The binder, an antibody Fv, covered a largely hydrophobic surface of bird S100-A4, formed by helices and loops and edged with polar and charged side chains.

Target sequence: MACPLEQALAVMVTTFHKYSGKEGDKYKLSKAELKELLNKELPIFGSKQMDEVEFKRLVNDLDHNKDSEVDFKEYACFLACITMGFNEFFKDGPTKQPRKK

Starting design: VH: EVQLVESGGGLVQPGGSLRLSCVASGLTSDMDPMSWVRQAPGKGLEWVSAISIFDGGTYYSDSVKGRFTISRDSSMNTLYLQMDSLRVEDTAVYFCARGSFFLRLRLQRVTLSPAYWGQGTLVTVSS VL: QSVVTQPPSVSAAPGQKVTISCSGGSFNIGRNPVSWYQQLPGTAPKLLIYDDDARRSGIPDRFSGSKSGTSATLDITGLQTGDEADYYCGTRGKNPYSAVFGGGTKLTVL

Computed backbone of the complex, before any changes:
């Protein structure tokens, strides 16, 4: 049984391949595959939260090499940016355990 | 498609209690940030309370701290505001709000703004 | 306590432009994203602009936001009688889940 952080890393990798393997280049996410990934695995940024205009902007910002698809590096950077953004919402978080020292 | 419906408002005397409810539809799970914002008659908007997305931690404005308790039931998609020791200055329309996270990848930012609002429920505290 | 200031009212004729200001300090507006809300009479607030200048989907492009230093502005061009409403700016409060709203600006279309 993997530790929670190891499990999170494994899930991030396997999730990409679950959706990228459906059509076309199996190592990249098409626009449709990315939309499905967001709706099923990251619904906070899915179609109930983001309309087509917002989604197109997201894809454009992710697609650094302008090939109209999202490779694993772009996906990993996306998750890192989300993680960094959410970290700002934790800086006044719970004070359950003060630092040792 | 996100819809928020508040209920539980009414007339109450100072020192009394009310429990407000907000039933949400179109929300995703526990990650949807939820808050209460109030507006006294003829006045502006005042943030009241919110729930943290990470551990259910609760936050309150100084004006209500110790008297109000925010909670939620994720299985029922319902947000609550228990209001105790009510004062005349608590008289307001109470809005339930759901935040949206907005991603600006070029700025490497996630921002939070209350994007969806219910129509509000009126609380009148009067002797 | 609001530390963000808006003019109490503005007015202009149909077809014209108004600018609504939202003034604060380096700790609030200067370092945090600003949002703008429209509140039509008797209704809930509606998010128009988020993250300083991003227009929410479905909002006409005659609504625009900007920020410079510790001041944010909402510009409304091509005024219509249906734009008559109260307008609020909002930014982050003491914690990331809290908000501080300006006092509101009543727009009258003459």
């Amino acid at each position: 049984m993997a530790c929670p952080l190891e499990q999170a890393l494994a899930v991030m990798v396997t999730t990409f391949h679950k959706y990228s393997g459906k059509e076309g280049d199996k190592y990249k996410l098409s626009k449709a595959e990315l939309k499905e990934l967001l709706n099923k695995e990251l619904p906070i940024f899915g179609s109930k939260q983001m309309d087509e205009v917002e989604f197109k902007r997201l894809v454009n910002d992710l697609d650094h090499n302008k090939d109209s698809e999202v490779d694993f590096k772009e996906y990993a950077c996306f998750l890192a940016c989300i993680t960094m953004g959410f970290n700002e919402f934790f800086k006044d978080g719970p004070t359950k355990q003060p630092r040792k020292k | 498609e996100v819809q928020l419906v508040e209920s539980g408002g009414g007339l109450v005397q100072p020192g009394g209690s009310l429990r407000l409810s907000c039933v949400a539809s179109g929300l995703t799970s526990d990650m949807d940030p939820m808050s209460w914002v109030r507006q006294a008659p003829g006045k502006g908007l005042e943030w009241v309370s919110a729930i943290s997305i990470f551990d259910g931690g609760t936050y309150y404005s100084d004006s209500v701290k110790g008297r109000f308790t925010i909670s939620r039931d994720s299985s029922m998609n319902t947000l609550y505001l228990q209001m105790d020791s009510l004062r005349v200055e608590d008289t307001a329309v109470y809005f339930c709000a759901r935040g949206s996270f907005f991603l600006r990848l070029r700025l490497q930012r996630v921002t939070l703004s209350p994007a969806y609002w219910g129509q509000g429920t009126l609380v009148t505290v009067s002797s | 306590q609001s530390v963000v200031t808006q003019p109490p009212s503005v007015s202009a004729a149909p077809g014209q432009k108004v600018t609504i200001s939202c003034s604060g300090g380096s700790f609030n507006i200067g370092r945090n994203p600003v949002s703008w809300y429209q509140q039509l009479p008797g209704t809930a607030p509606k998010l128009l602009i988020y993250d300083d200048d991003a227009r929410r989907s479905g909002i006409p492009d005659r609504f625009s936001g900007s920020k410079s230093g510790t001041s944010a502005t909402l510009d409304i061009t091509g005024l219509q009688t249906g734009d008559e409403a109260d307008y609020y700016c909002g930014t982050r409060g003491k914690n990331p889940y809290s908000a501080v709203f300006g006092g509101g600006t009543k727009l009258t279309v003459l």

All structures and binding changes here were computed, and none was observed experimentally. Numbering runs sequentially along each chain, rather than by an antibody convention. The starting sequence served as the first working design.

## Step 1

With heavy-chain D55→Y, L105→P and T111→P, the binder was likely far poorer than the working design. Heavy-chain L105 had rested against target D61, L62, F78 and C81, while the other two positions only grazed the target. No reliable pose emerged. The prolines may have distorted CDR-H3, though no edit was tested alone.

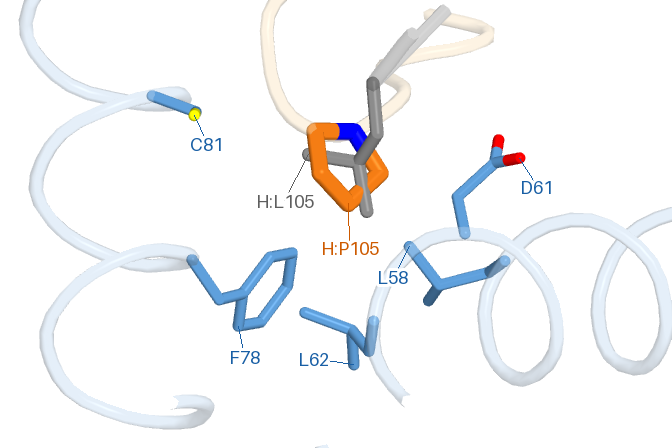
Heavy-chain L105→P near target D61, L62, F78 and C81, with the old side chain gray, the new one orange and target residues blue. The close-ups each come from a single predicted structure, whose polar contacts are dashed; only those that persist from model to model count as bonds in the text.

## Step 2

As a result of heavy-chain L103→K, predicted affinity fell sharply. The CDR-H3 leucine had nestled against target F78 and I82, and the lysine variant could not be placed with confidence. Burying a charge among these nonpolar side chains was probably too costly.

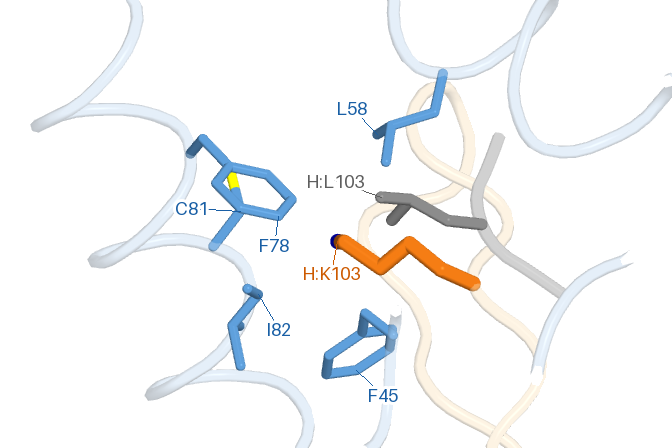
Heavy-chain L103→K near target F45, F78 and I82.

## Step 3

After heavy-chain S100→E and R106→I and light-chain P96→L, the binder was predicted to hold on more loosely than the working design. The leucine added contact with target E88, but the isoleucine gave up a salt bridge to target D61, and the glutamate only brushed the target. The pose shifted, breaking hydrogen bonds to target Q49 and D51. These polar losses may have outweighed the added packing.

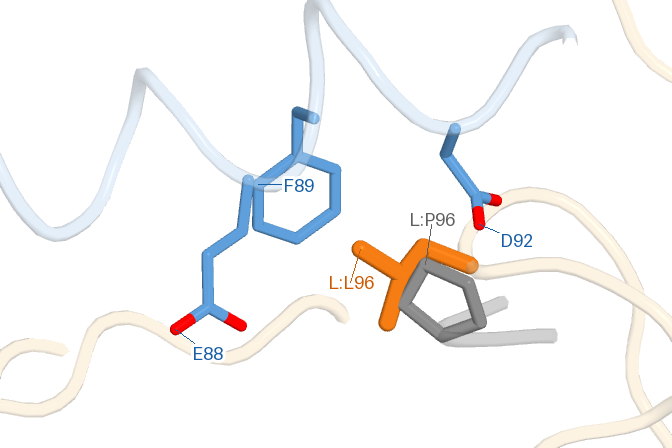
Light-chain P96→L near target E88, F89 and D92.

## Step 4

Heavy-chain F101→L and V110→L left the binder likely on par with the working design. In CDR-H3, L101 lost target F86, while L110 reached beyond target G85 to F45 and F86. Neighbouring loop residues shed some packing, so gains and losses may have cancelled.

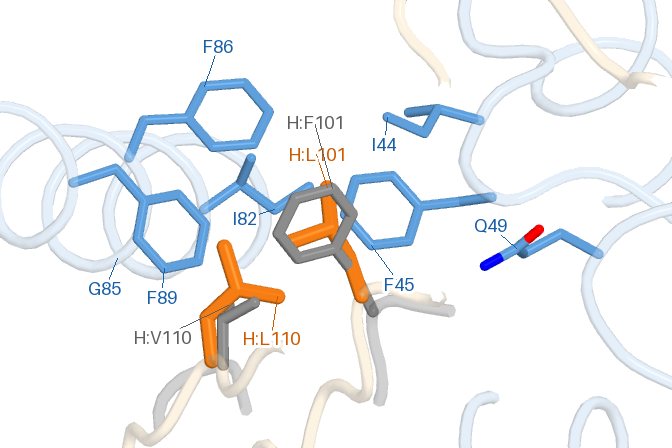
Heavy-chain F101→L and V110→L near target F45, G85, F86 and F89.

## Step 5

Heavy-chain T28→V brought neither gain nor loss in predicted affinity. The CDR-H1 valine kept target P43 and added K48 and Q49, while heavy-chain Q108 left target M84. Extra nonpolar contact with these polar loop residues apparently counted for little.

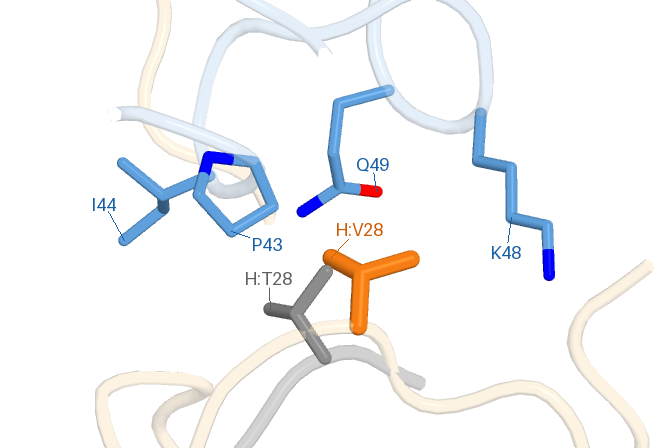
Heavy-chain T28→V near target P43, K48 and Q49.

## Step 6

After heavy-chain G26→N and V110→I and light-chain R92→S, the modelled grip was about as tight as the working design's. The isoleucine spread from target G85 onto I82, F86 and F89, whereas the serine lost a salt bridge to target D92 and the asparagine made no lasting contact. Packing may have offset the lost charge pair.

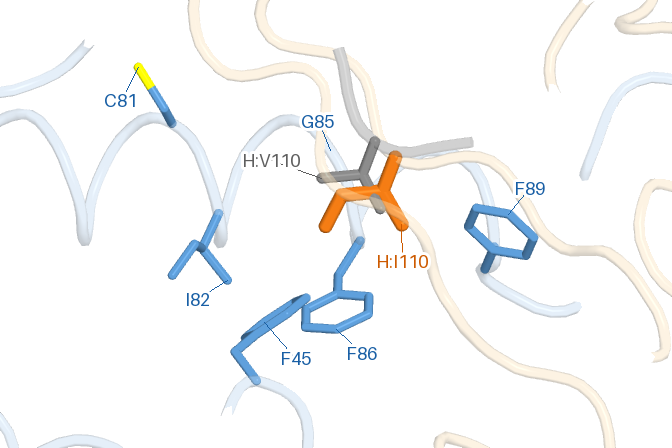
Heavy-chain V110→I near target I82, G85, F86 and F89.

## Step 7

Heavy-chain V110→I with light-chain P96→Y gave a binder likely equal to the working design. The isoleucine again reached target I82 and F86, but heavy-chain L103 lost I82. The CDR-L3 tyrosine kept target F89 and traded D92 for E88. Contacts seemed mostly to be redistributed.

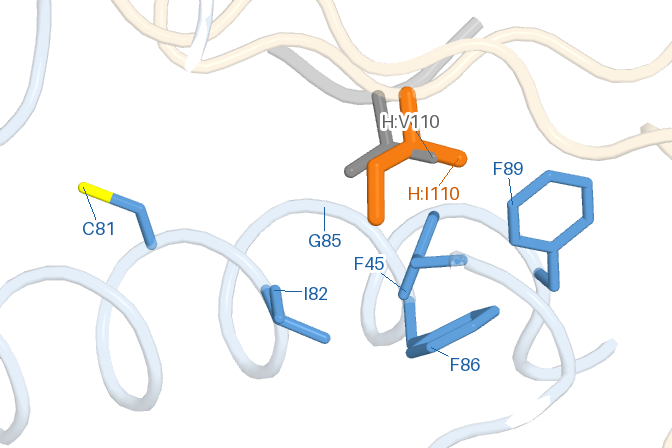
Heavy-chain V110→I near target I82, G85 and F86.

## Step 8

As a result of heavy-chain F101→L and Q108→G and light-chain P96→Y, predicted affinity was lost. The leucine kept the phenylalanine's partners and the tyrosine behaved as before, but glycine abandoned target C81 and M84. The other two edits had appeared in neutral combinations, casting suspicion, without proof, on the glycine and the flexibility it could bring to CDR-H3.

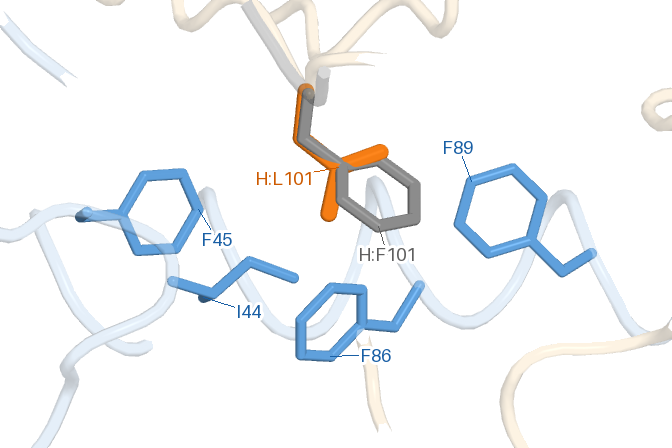
Heavy-chain F101→L near target I44, F45, F86 and F89.

## Step 9

After heavy-chain G26→P and T28→N, the binder was expected to hold about as tightly as the working design. Neither new residue kept steady contact, giving up a light touch on target K48 and packing on P43. These CDR-H1 contacts seemed dispensable.

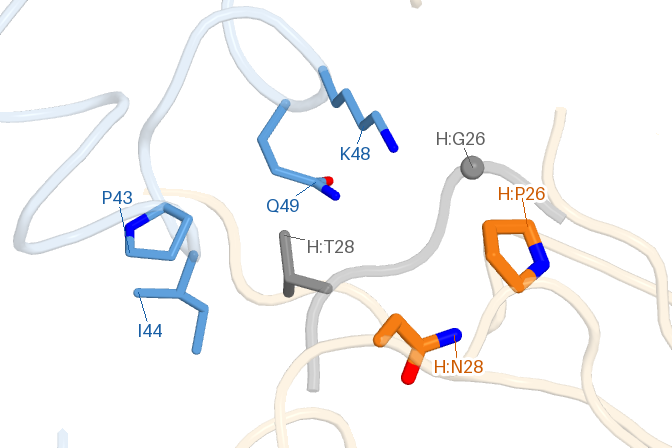
Heavy-chain T28→N and G26→P near target P43 and K48.

## Step 10

Heavy-chain F54→W and F101→N made a likely poorer binder than the working design. Both phenylalanines had lain against target F86 and F89, with the CDR-H2 ring also reaching F90. The new pose was uncertain. Tryptophan may have crowded this aromatic patch, or asparagine may have been too polar for it.

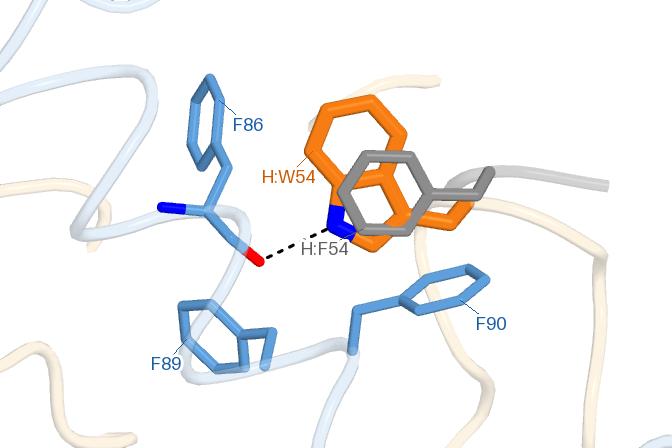
Heavy-chain F54→W near target F86, F89 and F90.

## Step 11

Heavy-chain S100→R raised predicted affinity. The serine, early in CDR-H3, had scarcely reached target Q49. Arginine lay along that residue, hydrogen-bonded to its backbone and formed a salt bridge with target E54, so length and positive charge both seemed useful. Heavy-chain D32 also replaced heavy-chain R98 as a hydrogen-bond partner of target Q49. This variant became the working design.

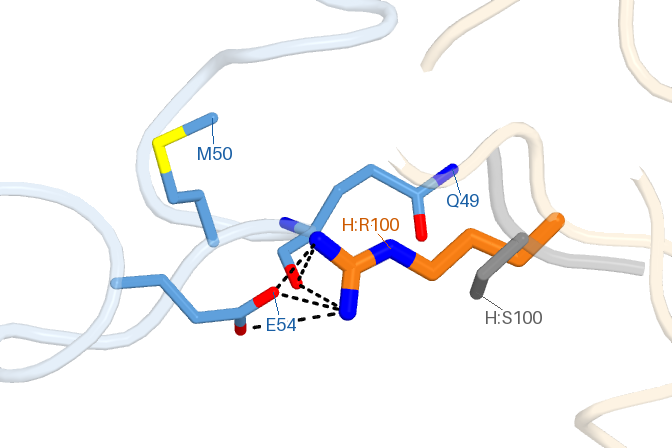
Heavy-chain S100→R near target Q49 and E54.

## Step 12

After light-chain R31→E, the binder was predicted to hold about as tightly as the working design. Neither side chain at this CDR-L1 position engaged the target steadily, which probably explained the indifference to charge reversal. The edit was not kept.

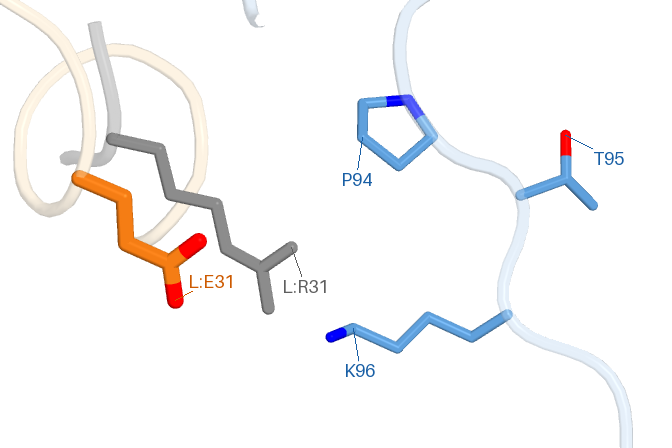
Light-chain R31→E near target P94, T95 and K96.

## Step 13

Heavy-chain L27→Y, D32→Q and L103→I gave a likely better binder than the working design. Where L27 had made no stable contact, the CDR-H1 tyrosine lay across target P43, I44, K48 and Q49 and hydrogen-bonded to the I44 backbone. The glutamine preserved the bond to target Q49, and the isoleucine kept target F45 and F78 but lost I82. The tyrosine was a plausible contributor, though it was not isolated. All three edits were carried forward.

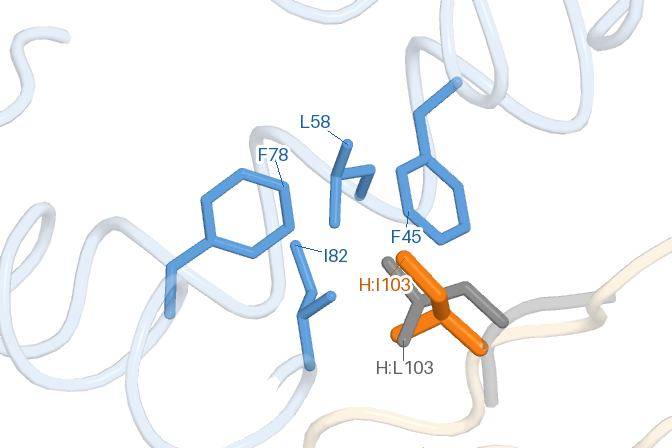
Heavy-chain L103→I near target F45, F78 and I82.

## Step 14

As a result of heavy-chain F102→K and Q108→I, predicted affinity dropped. The lysine turned a faint contact with target E54 into a salt bridge, and the isoleucine settled on target C81 and M84. Elsewhere, heavy-chain I103 traded target F78 for I82, and heavy-chain V110 lost target C81. The contacts did not clearly explain the decline.

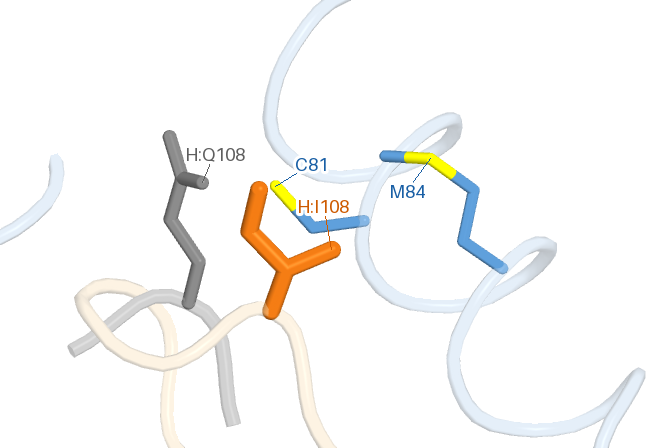
Heavy-chain Q108→I near target C81 and M84.

## Step 15

After heavy-chain L105→Q and V110→L, the binder was predicted to hold more tightly than the working design. The glutamine retained target D61, L62 and F78 but released C81, and its amide may have suited this partly polar spot. The leucine exchanged target C81 for F45 and F86 while staying over G85. It had made the same contacts in neutral step 4, so neither edit could take sole credit. Both were kept.

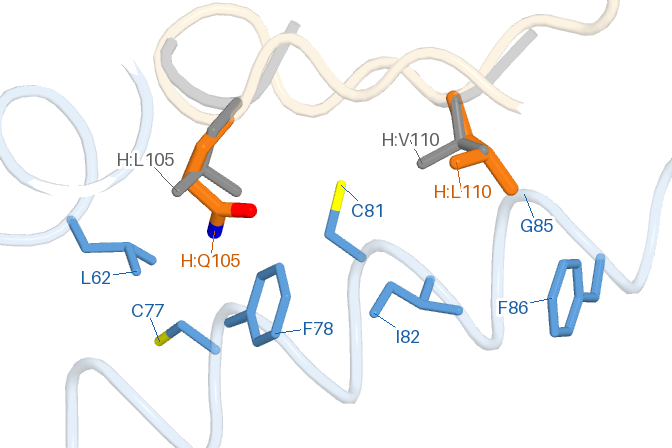
Heavy-chain L105→Q and V110→L near target L62, F78, G85 and F86.

## Step 16

Heavy-chain Y59→L and R100→L produced a binder likely far poorer than the working design. L59, in CDR-H2, lost the tyrosine's contact with target K91. L100 touched target Q49 but could supply neither the backbone hydrogen bond nor the salt bridge to target E54. Given step 11, losing the arginine probably mattered, although the tyrosine may have too.

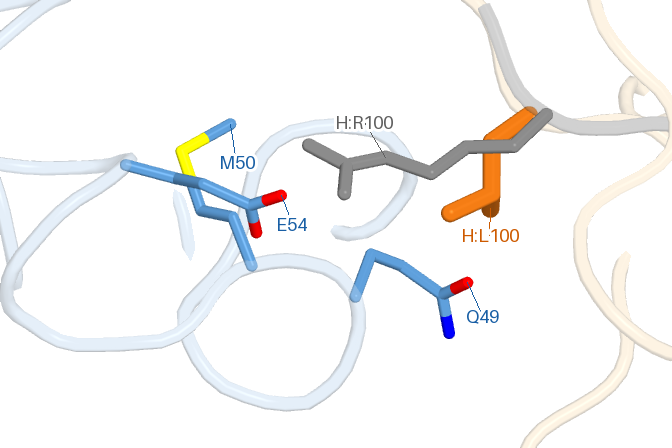
Heavy-chain R100→L near target Q49 and E54.

## Step 17

With heavy-chain R106→S and light-chain R92→V, affinity was predicted to fall. The heavy-chain arginine had leaned on target D61, which serine hardly reached, and the valine lost a slight contact with target E88. Removing positive charge near these acidic residues may have been unfavorable.

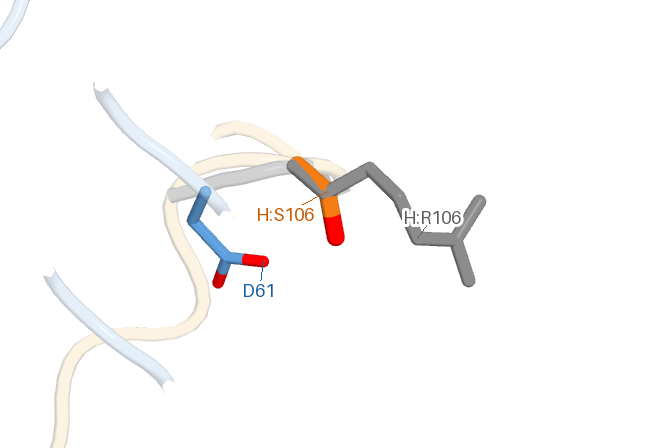
Heavy-chain R106→S near target D61.

## The final design

The best design came from step 15 and carried heavy-chain L27→Y, D32→Q, S100→R, L103→I, L105→Q and V110→L. It was predicted to bind far better than the start, with a confidently modelled interface.

Final design: VH: EVQLVESGGGLVQPGGSLRLSCVASGYTSDMQPMSWVRQAPGKGLEWVSAISIFDGGTYYSDSVKGRFTISRDSSMNTLYLQMDSLRVEDTAVYFCARGRFFIRQRLQRLTLSPAYWGQGTLVTVSS VL: QSVVTQPPSVSAAPGQKVTISCSGGSFNIGRNPVSWYQQLPGTAPKLLIYDDDARRSGIPDRFSGSKSGTSATLDITGLQTGDEADYYCGTRGKNPYSAVFGGGTKLTVL

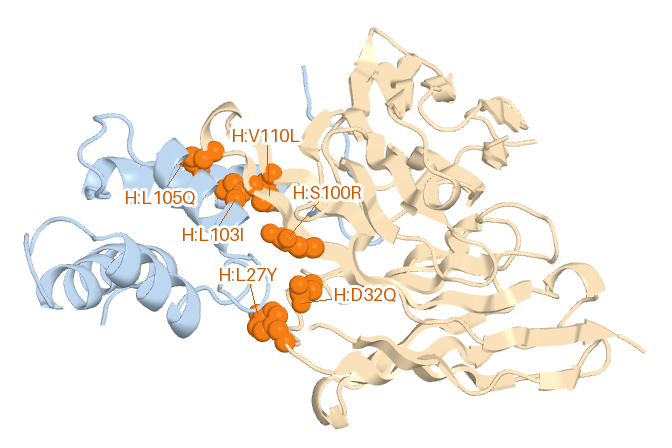
The whole final complex, with the target pale blue, the binder pale orange and side chains that differ from the start as orange spheres.

The predictions favored a hydrophobic core over target F45, F78, F86, F89 and F90. It was supplied by heavy-chain F54 and F101 and aliphatic side chains at heavy-chain 103, 110 and 112, with light-chain Y97 also on target F89.

Around this core, they favored long side chains capable of polar bonds. The clearest case was heavy-chain R100, linking target Q49 and E54. Support from combined edits extended to heavy-chain Y27 on the target P43–Q49 loop, Q32 at target Q49, and Q105 and R106 beside target D61.

The clearest thing to avoid was lysine at heavy-chain 103. Combinations that put prolines or glycine into CDR-H3, made heavy-chain 101 polar, or removed arginine from heavy-chain 100 or 106 were also disfavored. Added contacts, even a salt bridge, did not always improve predicted binding.